Engineer: What surface does this minibinder have to cover?

Analyst: A largely helical stretch of a DUF4116 domain-containing protein from Neochlamydia sp. TUME1, where aliphatic and aromatic side chains mix with polar ones. Every structure here is generated by a model, and every effect on binding is predicted from those interfaces rather than measured.

Engineer: The target sequence is: MRLSSKTVRRFIMLLAQHYRIIGKSFLALFKKKGLALQYASEELRNHEEIVLAAVQQDSRALRYASHKLQKDLKPMVRQEQTNL

The starting binder, 76 residues long, is: DLAVVRRALRRLEAADARGEDVLEDVLEFRKLLPAELEEAIENGASEETIRTLSRYNSRFKAILPRVERRLRRRAQ

Folding the sequences together gives this model.
Amino acid sequence: MRLSSKTVRRFIMLLAQHYRIIGKSFLALFKKKGLALQYASEELRNHEEIVLAAVQQDSRALRYASHKLQKDLKPMVRQEQTNL
Amino acid sequence: DLAVVRRALRRLEAADARGEDVLEDVLEFRKLLPAELEEAIENGASEETIRTLSRYNSRFKAILPRVERRLRRRAQ
């Protein structure tokens, strides 16, 4: 069956909504259980917003983030602790 | 539960491999995965459950660019 331009645009909107919905669900998980980050896929452990939520819940979660995010976020985590 | 999400994902992957219209399969998986994540959060998500749902999410996301390209070509 040939698909219309409206169908393609609707499908693209549904894909964007999917990323938002799933991102919110994983964010909620890691806001409650930051150390669960160790069980997440490599893609999720390299997702800055998700990792930040996990680390904010439990700073030990930082070690399970991707190597890049560990380096990028370590100074910020240390600074937040010293500003108490 | 996880078996329902797994079957929906396998059905989507099979239809995608055959080049079929996957819109309904995408819509179904899009509803199932968030629902399972919310249930897992409420039930004290196990290690196995989190790993599995994370992997299913990654497999689903890997399909989407291919499906989008196919749809754009057909719509011209």

The first round puts leucine in place of the binder's Glu47, in helix 3. What happens?

Analyst: The starting design has no reliable placement on the target, so Glu47 has no partners to name. The mutant roughly matches it in silico and is no easier to place. The start remains the working design.

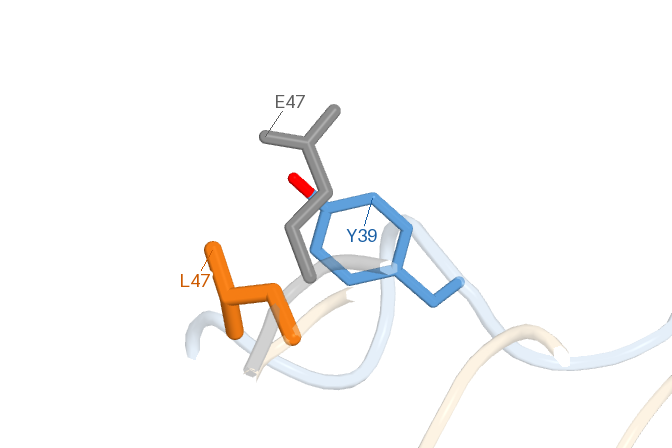
Leucine (orange) in place of Glu47 (gray), with the target's Tyr39 in blue. Only one of the repeated predictions is pictured each time, with dashes for its possible hydrogen bonds; only those that persist from model to model count as bonds in the text.

Engineer: What about arginine in place of Pro34, in helix 2?

Analyst: Pro34 likewise has no assignable contacts. This mutant outperforms the start in silico and becomes the working design. Arg34 lies against the target's Ile21 and Ile22. Removing proline may steady the helix, while arginine's hydrocarbon stem can cover nonpolar surface.

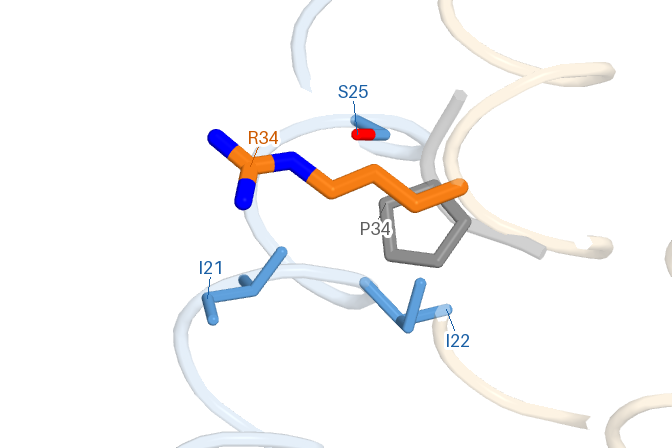
Arginine in place of Pro34, with target residues Ile21, Ile22 and Ser25.

Engineer: Next come tryptophan in place of Ile50, leucine in place of Arg74 and aspartate in place of Gln76.

Analyst: In helix 3, Ile50 rests on the target's Tyr39, and Arg74 meets its Leu3 through packing and a hydrogen bond between backbones. Gln76, in the tail, grazes the target's Arg2. The trio underperforms heavily in silico and has no dependable placement. Tryptophan may be too bulky, but the effects cannot be separated.

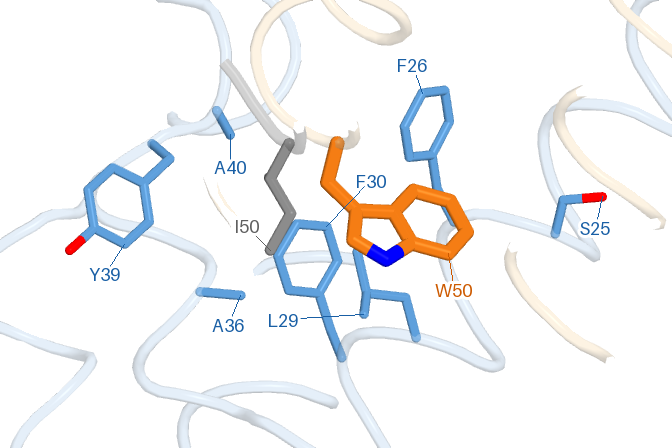
Tryptophan in place of Ile50, with target residues including Phe26, Leu29, Phe30 and Tyr39.

Engineer: And aspartate in place of Ser58, in helix 3?

Analyst: Ser58 hydrogen-bonds to the target's Ser41 and Glu43. In silico, aspartate outperforms it and is kept. Asp58 retains the Ser41 bond and packs against Glu43. The binder's Ile50 gains the target's Phe30, while its Lys61 stops packing on Glu43. A carboxylate may accept the hydrogen bond better, but it also sits near a like charge, so the contacts explain the gain only partly.

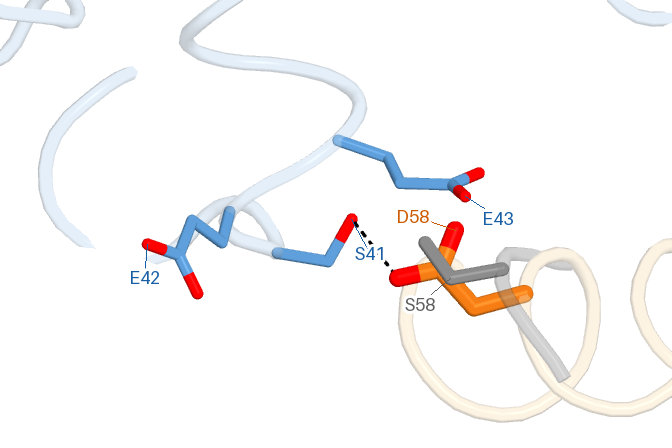
Aspartate in place of Ser58, with target residues Ser41, Glu42 and Glu43.

Engineer: How does glutamine in place of Leu27 fare?

Analyst: Leu27, in helix 2, has no consistent partner. The mutant outperforms the working design by a wide margin in silico and replaces it. Gln27 reaches the target's Leu14, and the binder's Arg30 now packs against and hydrogen-bonds to the target's Gln17. The binder's Ile50 and Leu64 lose the target's Phe30 and Tyr19, respectively. The benefit may come from helix 2 settling differently, more than from polarity itself.

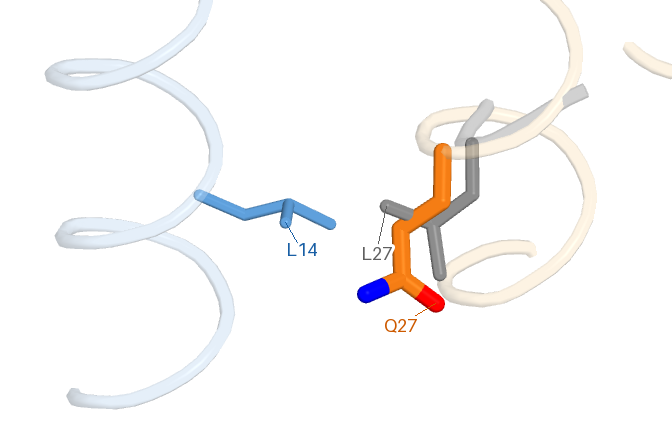
Glutamine in place of Leu27, with the target's Leu14.

Engineer: What does arginine in place of Lys61 do?

Analyst: From helix 3, Lys61 leans on the target's Tyr19 and forms a salt bridge with its Glu43. Arginine underperforms in silico, so lysine stays. Both interactions survive, which leaves the loss unexplained by the contacts.

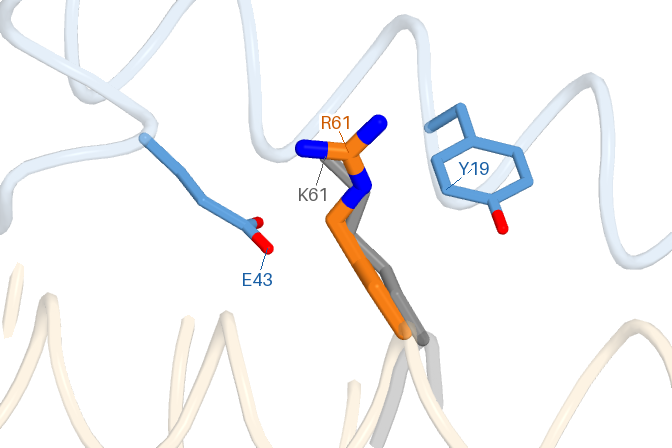
Arginine in place of Lys61, with target residues Tyr19 and Glu43.

Engineer: This round combines arginine in place of Glu47, arginine in place of Ser54 and tyrosine in place of Arg72, all in helix 3.

Analyst: Glu47 touches the target's Tyr39, and Arg72 its Val8. Ser54 nestles among the target's Phe26, Ser41 and Leu44, hydrogen-bonding to the Ser41 backbone. The combination greatly underperforms in silico, and its position on the target becomes uncertain. Arginine plausibly overfills serine's space, though the other mutations may contribute.

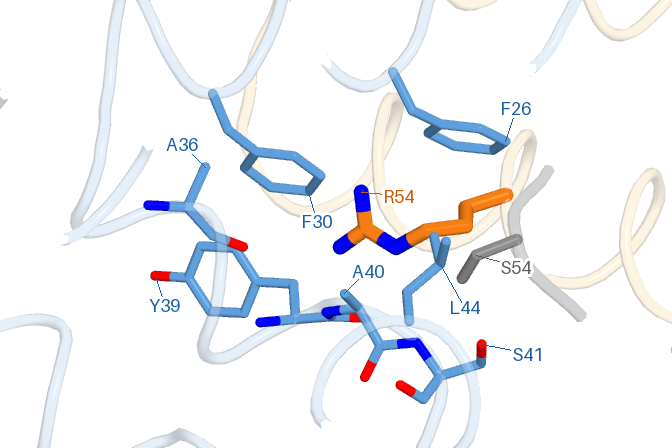
Arginine in place of Ser54, laid onto the earlier design's pose, with target residues including Phe26, Ser41 and Leu44.

Engineer: What about isoleucine in place of Leu64?

Analyst: This helix 3 leucine sits against the target's Phe11 and Leu15. In silico the mutant underperforms severely, with no trustworthy arrangement of the complex. The two side chains are equal in size, so shape is the likely issue: isoleucine branches nearer the backbone and suits helices less well.

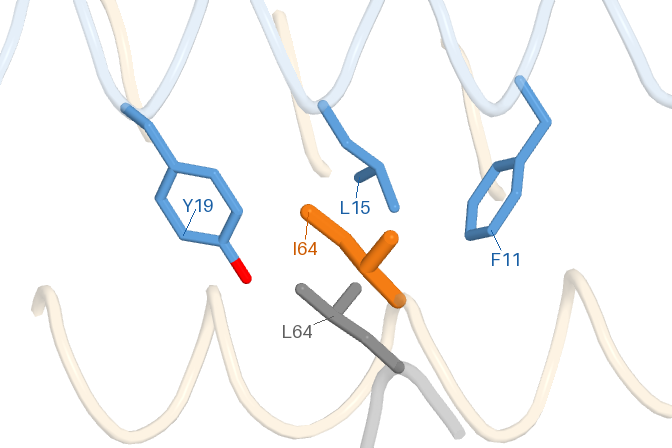
Isoleucine in place of Leu64, overlaid on the earlier design's pose, with target residues Phe11, Leu15 and Tyr19.

Engineer: And phenylalanine in place of Leu23, in helix 2?

Analyst: Leu23 covers the target's Phe11 and Leu14. Phenylalanine underperforms it in silico. The ring keeps Leu14 but trades Phe11 for the target's Arg10, probably a poorer partner for hydrophobic packing.

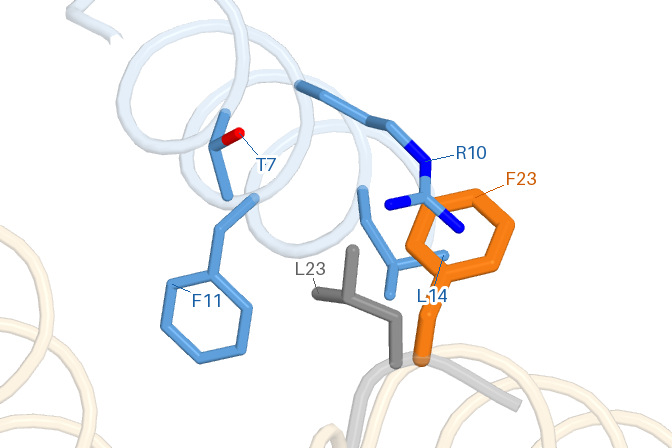
Phenylalanine in place of Leu23, with target residues Thr7, Arg10, Phe11 and Leu14.

Engineer: Further along that helix comes leucine in place of Arg30.

Analyst: Arg30 hydrogen-bonds to the target's Gln17 and stretches across Gln17, His18 and Ile22. The mutant underperforms by a large margin in silico and cannot be placed reliably. Leucine presumably lacks the reach and charged tip that suit this partly polar patch.

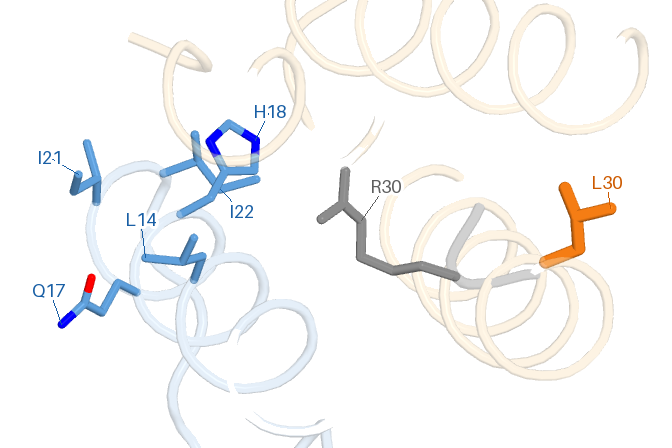
Leucine in place of Arg30, with target residues including Gln17, His18 and Ile22.

Engineer: What follows from glutamine in place of Glu68?

Analyst: Glu68, in helix 3, lies against the target's Phe11 and Ile12. Glutamine strongly underperforms in silico, leaving no clear binding geometry. Glutamate has no salt bridge to the target to lose, so the contacts do not explain why its charge should matter.

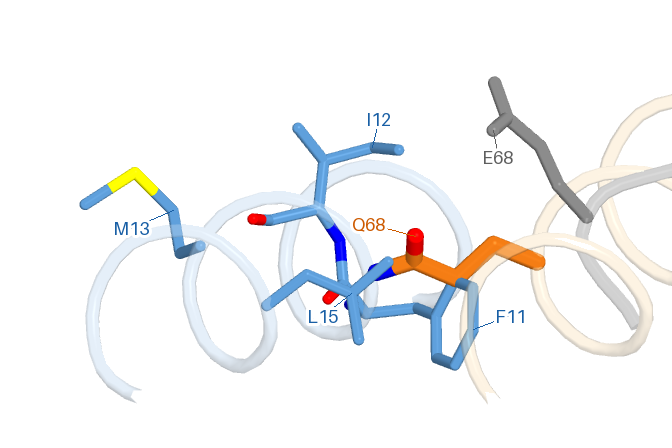
Glutamine in place of Glu68, laid onto the earlier design's pose, with target residues Phe11, Ile12, Met13 and Leu15.

Engineer: And aspartate in place of Asn57, in the same helix?

Analyst: Asn57 hydrogen-bonds to the target's His18 and touches its Phe26. In silico, this mutant underperforms sharply and has no settled placement. Aspartate gives up the amide's hydrogen-bond donor and may bury a charge beside an aromatic ring.

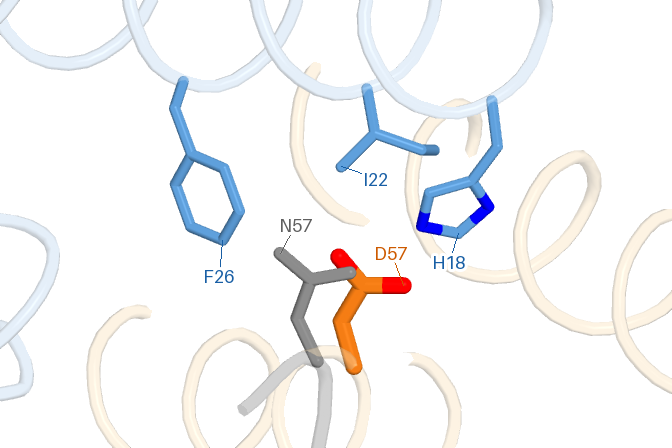
Aspartate in place of Asn57, overlaid on the earlier design's pose, with target residues His18, Ile22 and Phe26.

Engineer: Now take glutamine in place of Arg30, serine in place of Glu38 and leucine in place of Ile50.

Analyst: Arg30 spans the target's Gln17, His18 and Ile22. Glu38, also in helix 2, hydrogen-bonds to the target's Ser25, and Ile50 contacts its Leu29 and Tyr39. Together the mutations underperform greatly in silico. Gln30 keeps His18 and bonds to the target's Leu14 backbone, Ser38 has no lasting partner, and Leu50 keeps only Leu29. The binder's Glu47 and Arg51 make new interactions with Tyr39, but its Ser54 loses the target's Phe26. Thinner packing may be responsible, though no single mutation can be blamed.

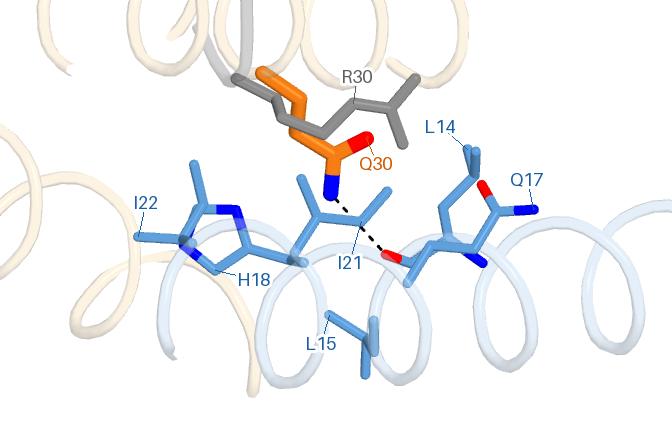
Glutamine in place of Arg30, with target residues including Leu14, Gln17, His18 and Ile22.

Engineer: How about phenylalanine in place of Ala75?

Analyst: Ala75, at the end of helix 3, touches the target's Ser4. The mutant underperforms heavily in silico. Phe75 still meets only Ser4, so the ring may add bulk without finding a hydrophobic partner, but the contacts do not account for so large a drop.

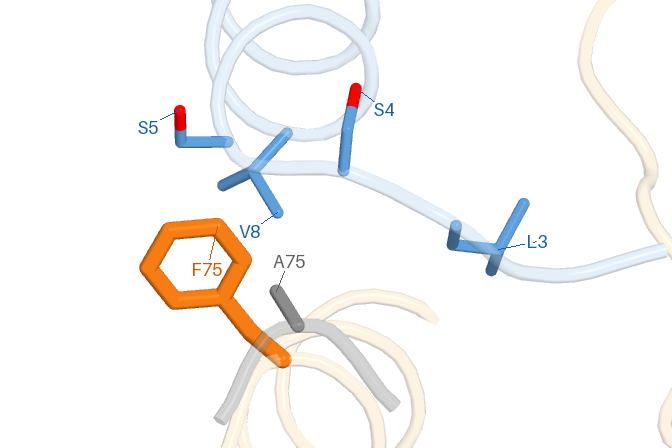
Phenylalanine in place of Ala75, with target residues Leu3, Ser4, Ser5 and Val8.

Engineer: In helix 2, this round puts isoleucine in place of Gln27, methionine in place of Leu33 and aspartate in place of Glu42.

Analyst: Gln27 rests on the target's Leu14, Leu33 on its Ile22, and Glu42 just brushes its Lys32. The set outperforms the working design in silico, and all three are carried forward. Ile27 shifts to the target's His18, Met33 reaches its Phe26 as well as Ile22, and Asp42 still skims Lys32. The binder's Val22 and Val26 gain the target's Leu15, with Val26 also meeting His18. Meanwhile the binder's Arg30 lets go of the target's Gln17, and its Leu37 leaves Ile22. Broader nonpolar packing is a likely reason, with credit going to the group.

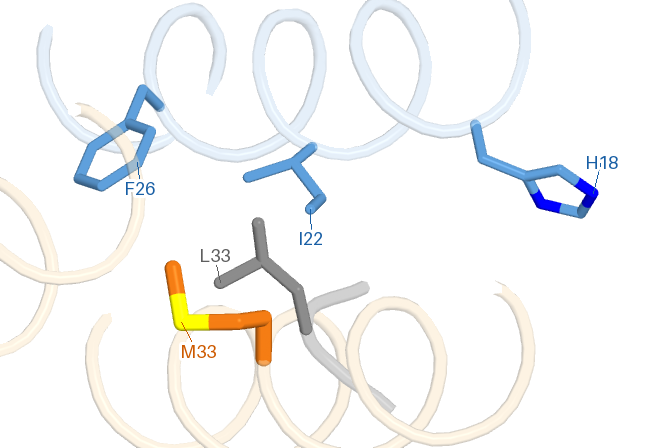
Methionine in place of Leu33, with target residues His18, Ile22 and Phe26.

Engineer: What happens with aspartate in place of Leu37?

Analyst: Leu37, in helix 2, lies over the target's Ser25 and Phe26. Aspartate underperforms it drastically in silico, and no convincing complex emerges. A short, charged side chain probably cannot replace leucine's cover of the ring.

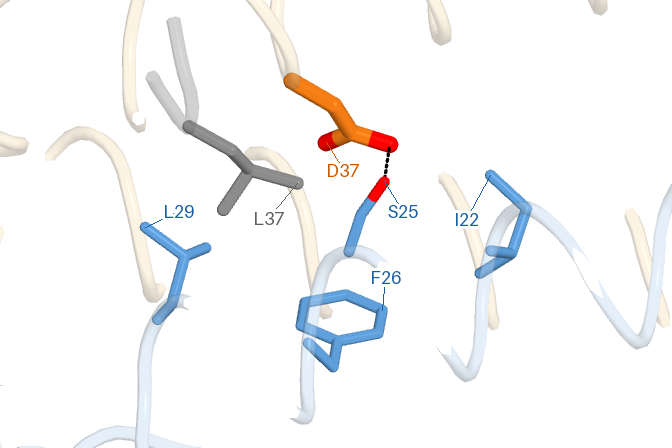
Aspartate in place of Leu37, with target residues Ile22, Ser25, Phe26 and Leu29.

Engineer: And phenylalanine in place of Leu53?

Analyst: From helix 3, Leu53 makes only glancing contact with the target's Phe26. The mutant underperforms by a wide margin in silico, with its placement unresolved. The larger ring may crowd Phe26 or disturb the binder's own core.

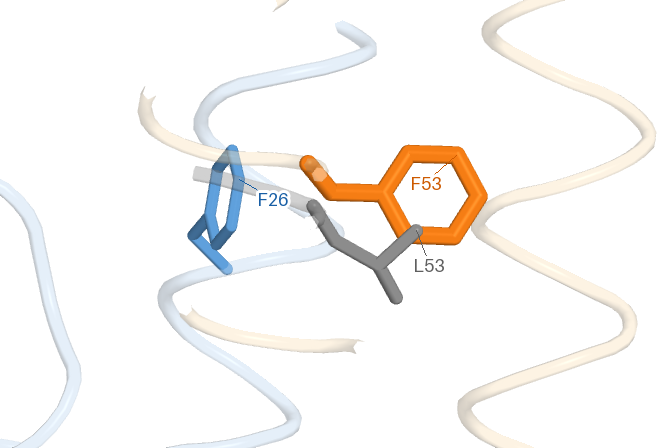
Phenylalanine in place of Leu53, with the target's Phe26.

Engineer: What about serine in place of Asp58, restoring the starting residue?

Analyst: Asp58 hydrogen-bonds to the target's Ser41 and packs against its similarly charged Glu43. In silico the reversal underperforms severely and has no reliable placement. This agrees with the earlier comparison at this position, and suggests that aspartate's contribution outweighs any repulsion.

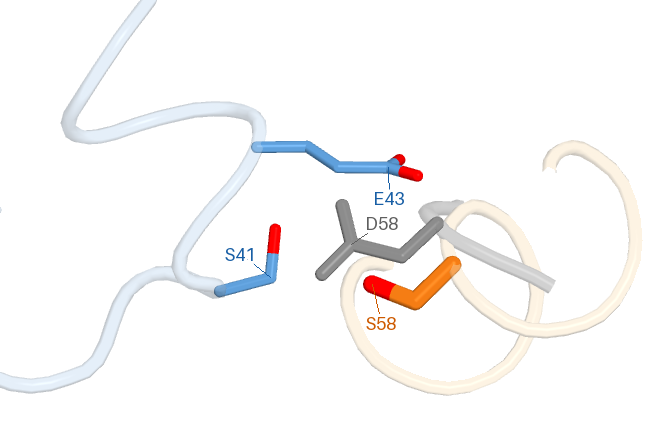
Serine in place of Asp58, with target residues Ser41 and Glu43.

Engineer: Which design comes out best overall?

Analyst: The working design from round fifteen: DLAVVRRALRRLEAADARGEDVLEDVIEFRKLMRAELEEAIDNGASEETIRTLSRYNDRFKAILPRVERRLRRRAQ

It carries isoleucine in place of Leu27, methionine in place of Leu33, arginine in place of Pro34, aspartate in place of Glu42 and aspartate in place of Ser58. It far outperforms the start in silico, and its interface is predicted with confidence.

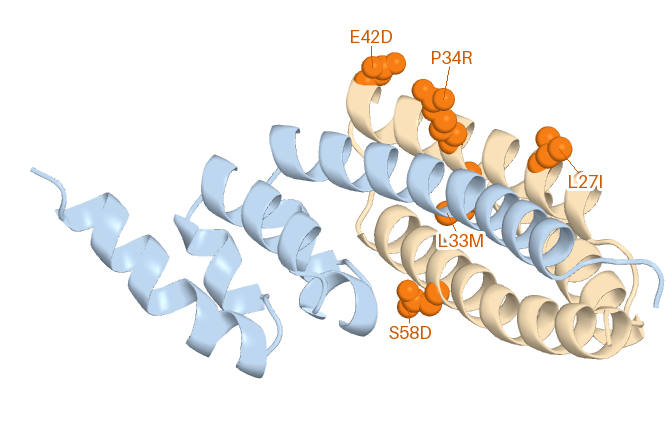
The whole final complex, with the target pale blue, the binder pale orange and side chains that differ from the start as orange spheres.

Engineer: So what does this target want from a binder?

Analyst: The predictions favor two helices laying mostly aliphatic side chains over the target's Phe11, Leu15, Ile22, Phe26 and Leu29. On the binder, that means Val22, Leu23, Val26, Met33, Leu37 and Ile41 in helix 2, and Ile50, Leu64, Val67 and Leu71 in helix 3, joined by the ring of Phe60. Arginine is favored over proline at binder position 34, perhaps for the helix's sake, since it is not among the final interface contacts.

They also favor particular polar residues on the binder: a long Arg30 bonding to the target's His18, a small Ser54 against its Ser41 backbone, a neutral Asn57 beside its Phe26, Asp58 bonding to Ser41, and Lys61 pairing with its Glu43.

The predictions argue against phenylalanine at binder positions 23, 53 and 75, and against aspartate at 37 and 57, next to the target's Phe26. Even conservative swaps deserve caution, because the binder's Lys61, Leu64 and Glu68 each outperform a close chemical relative in silico.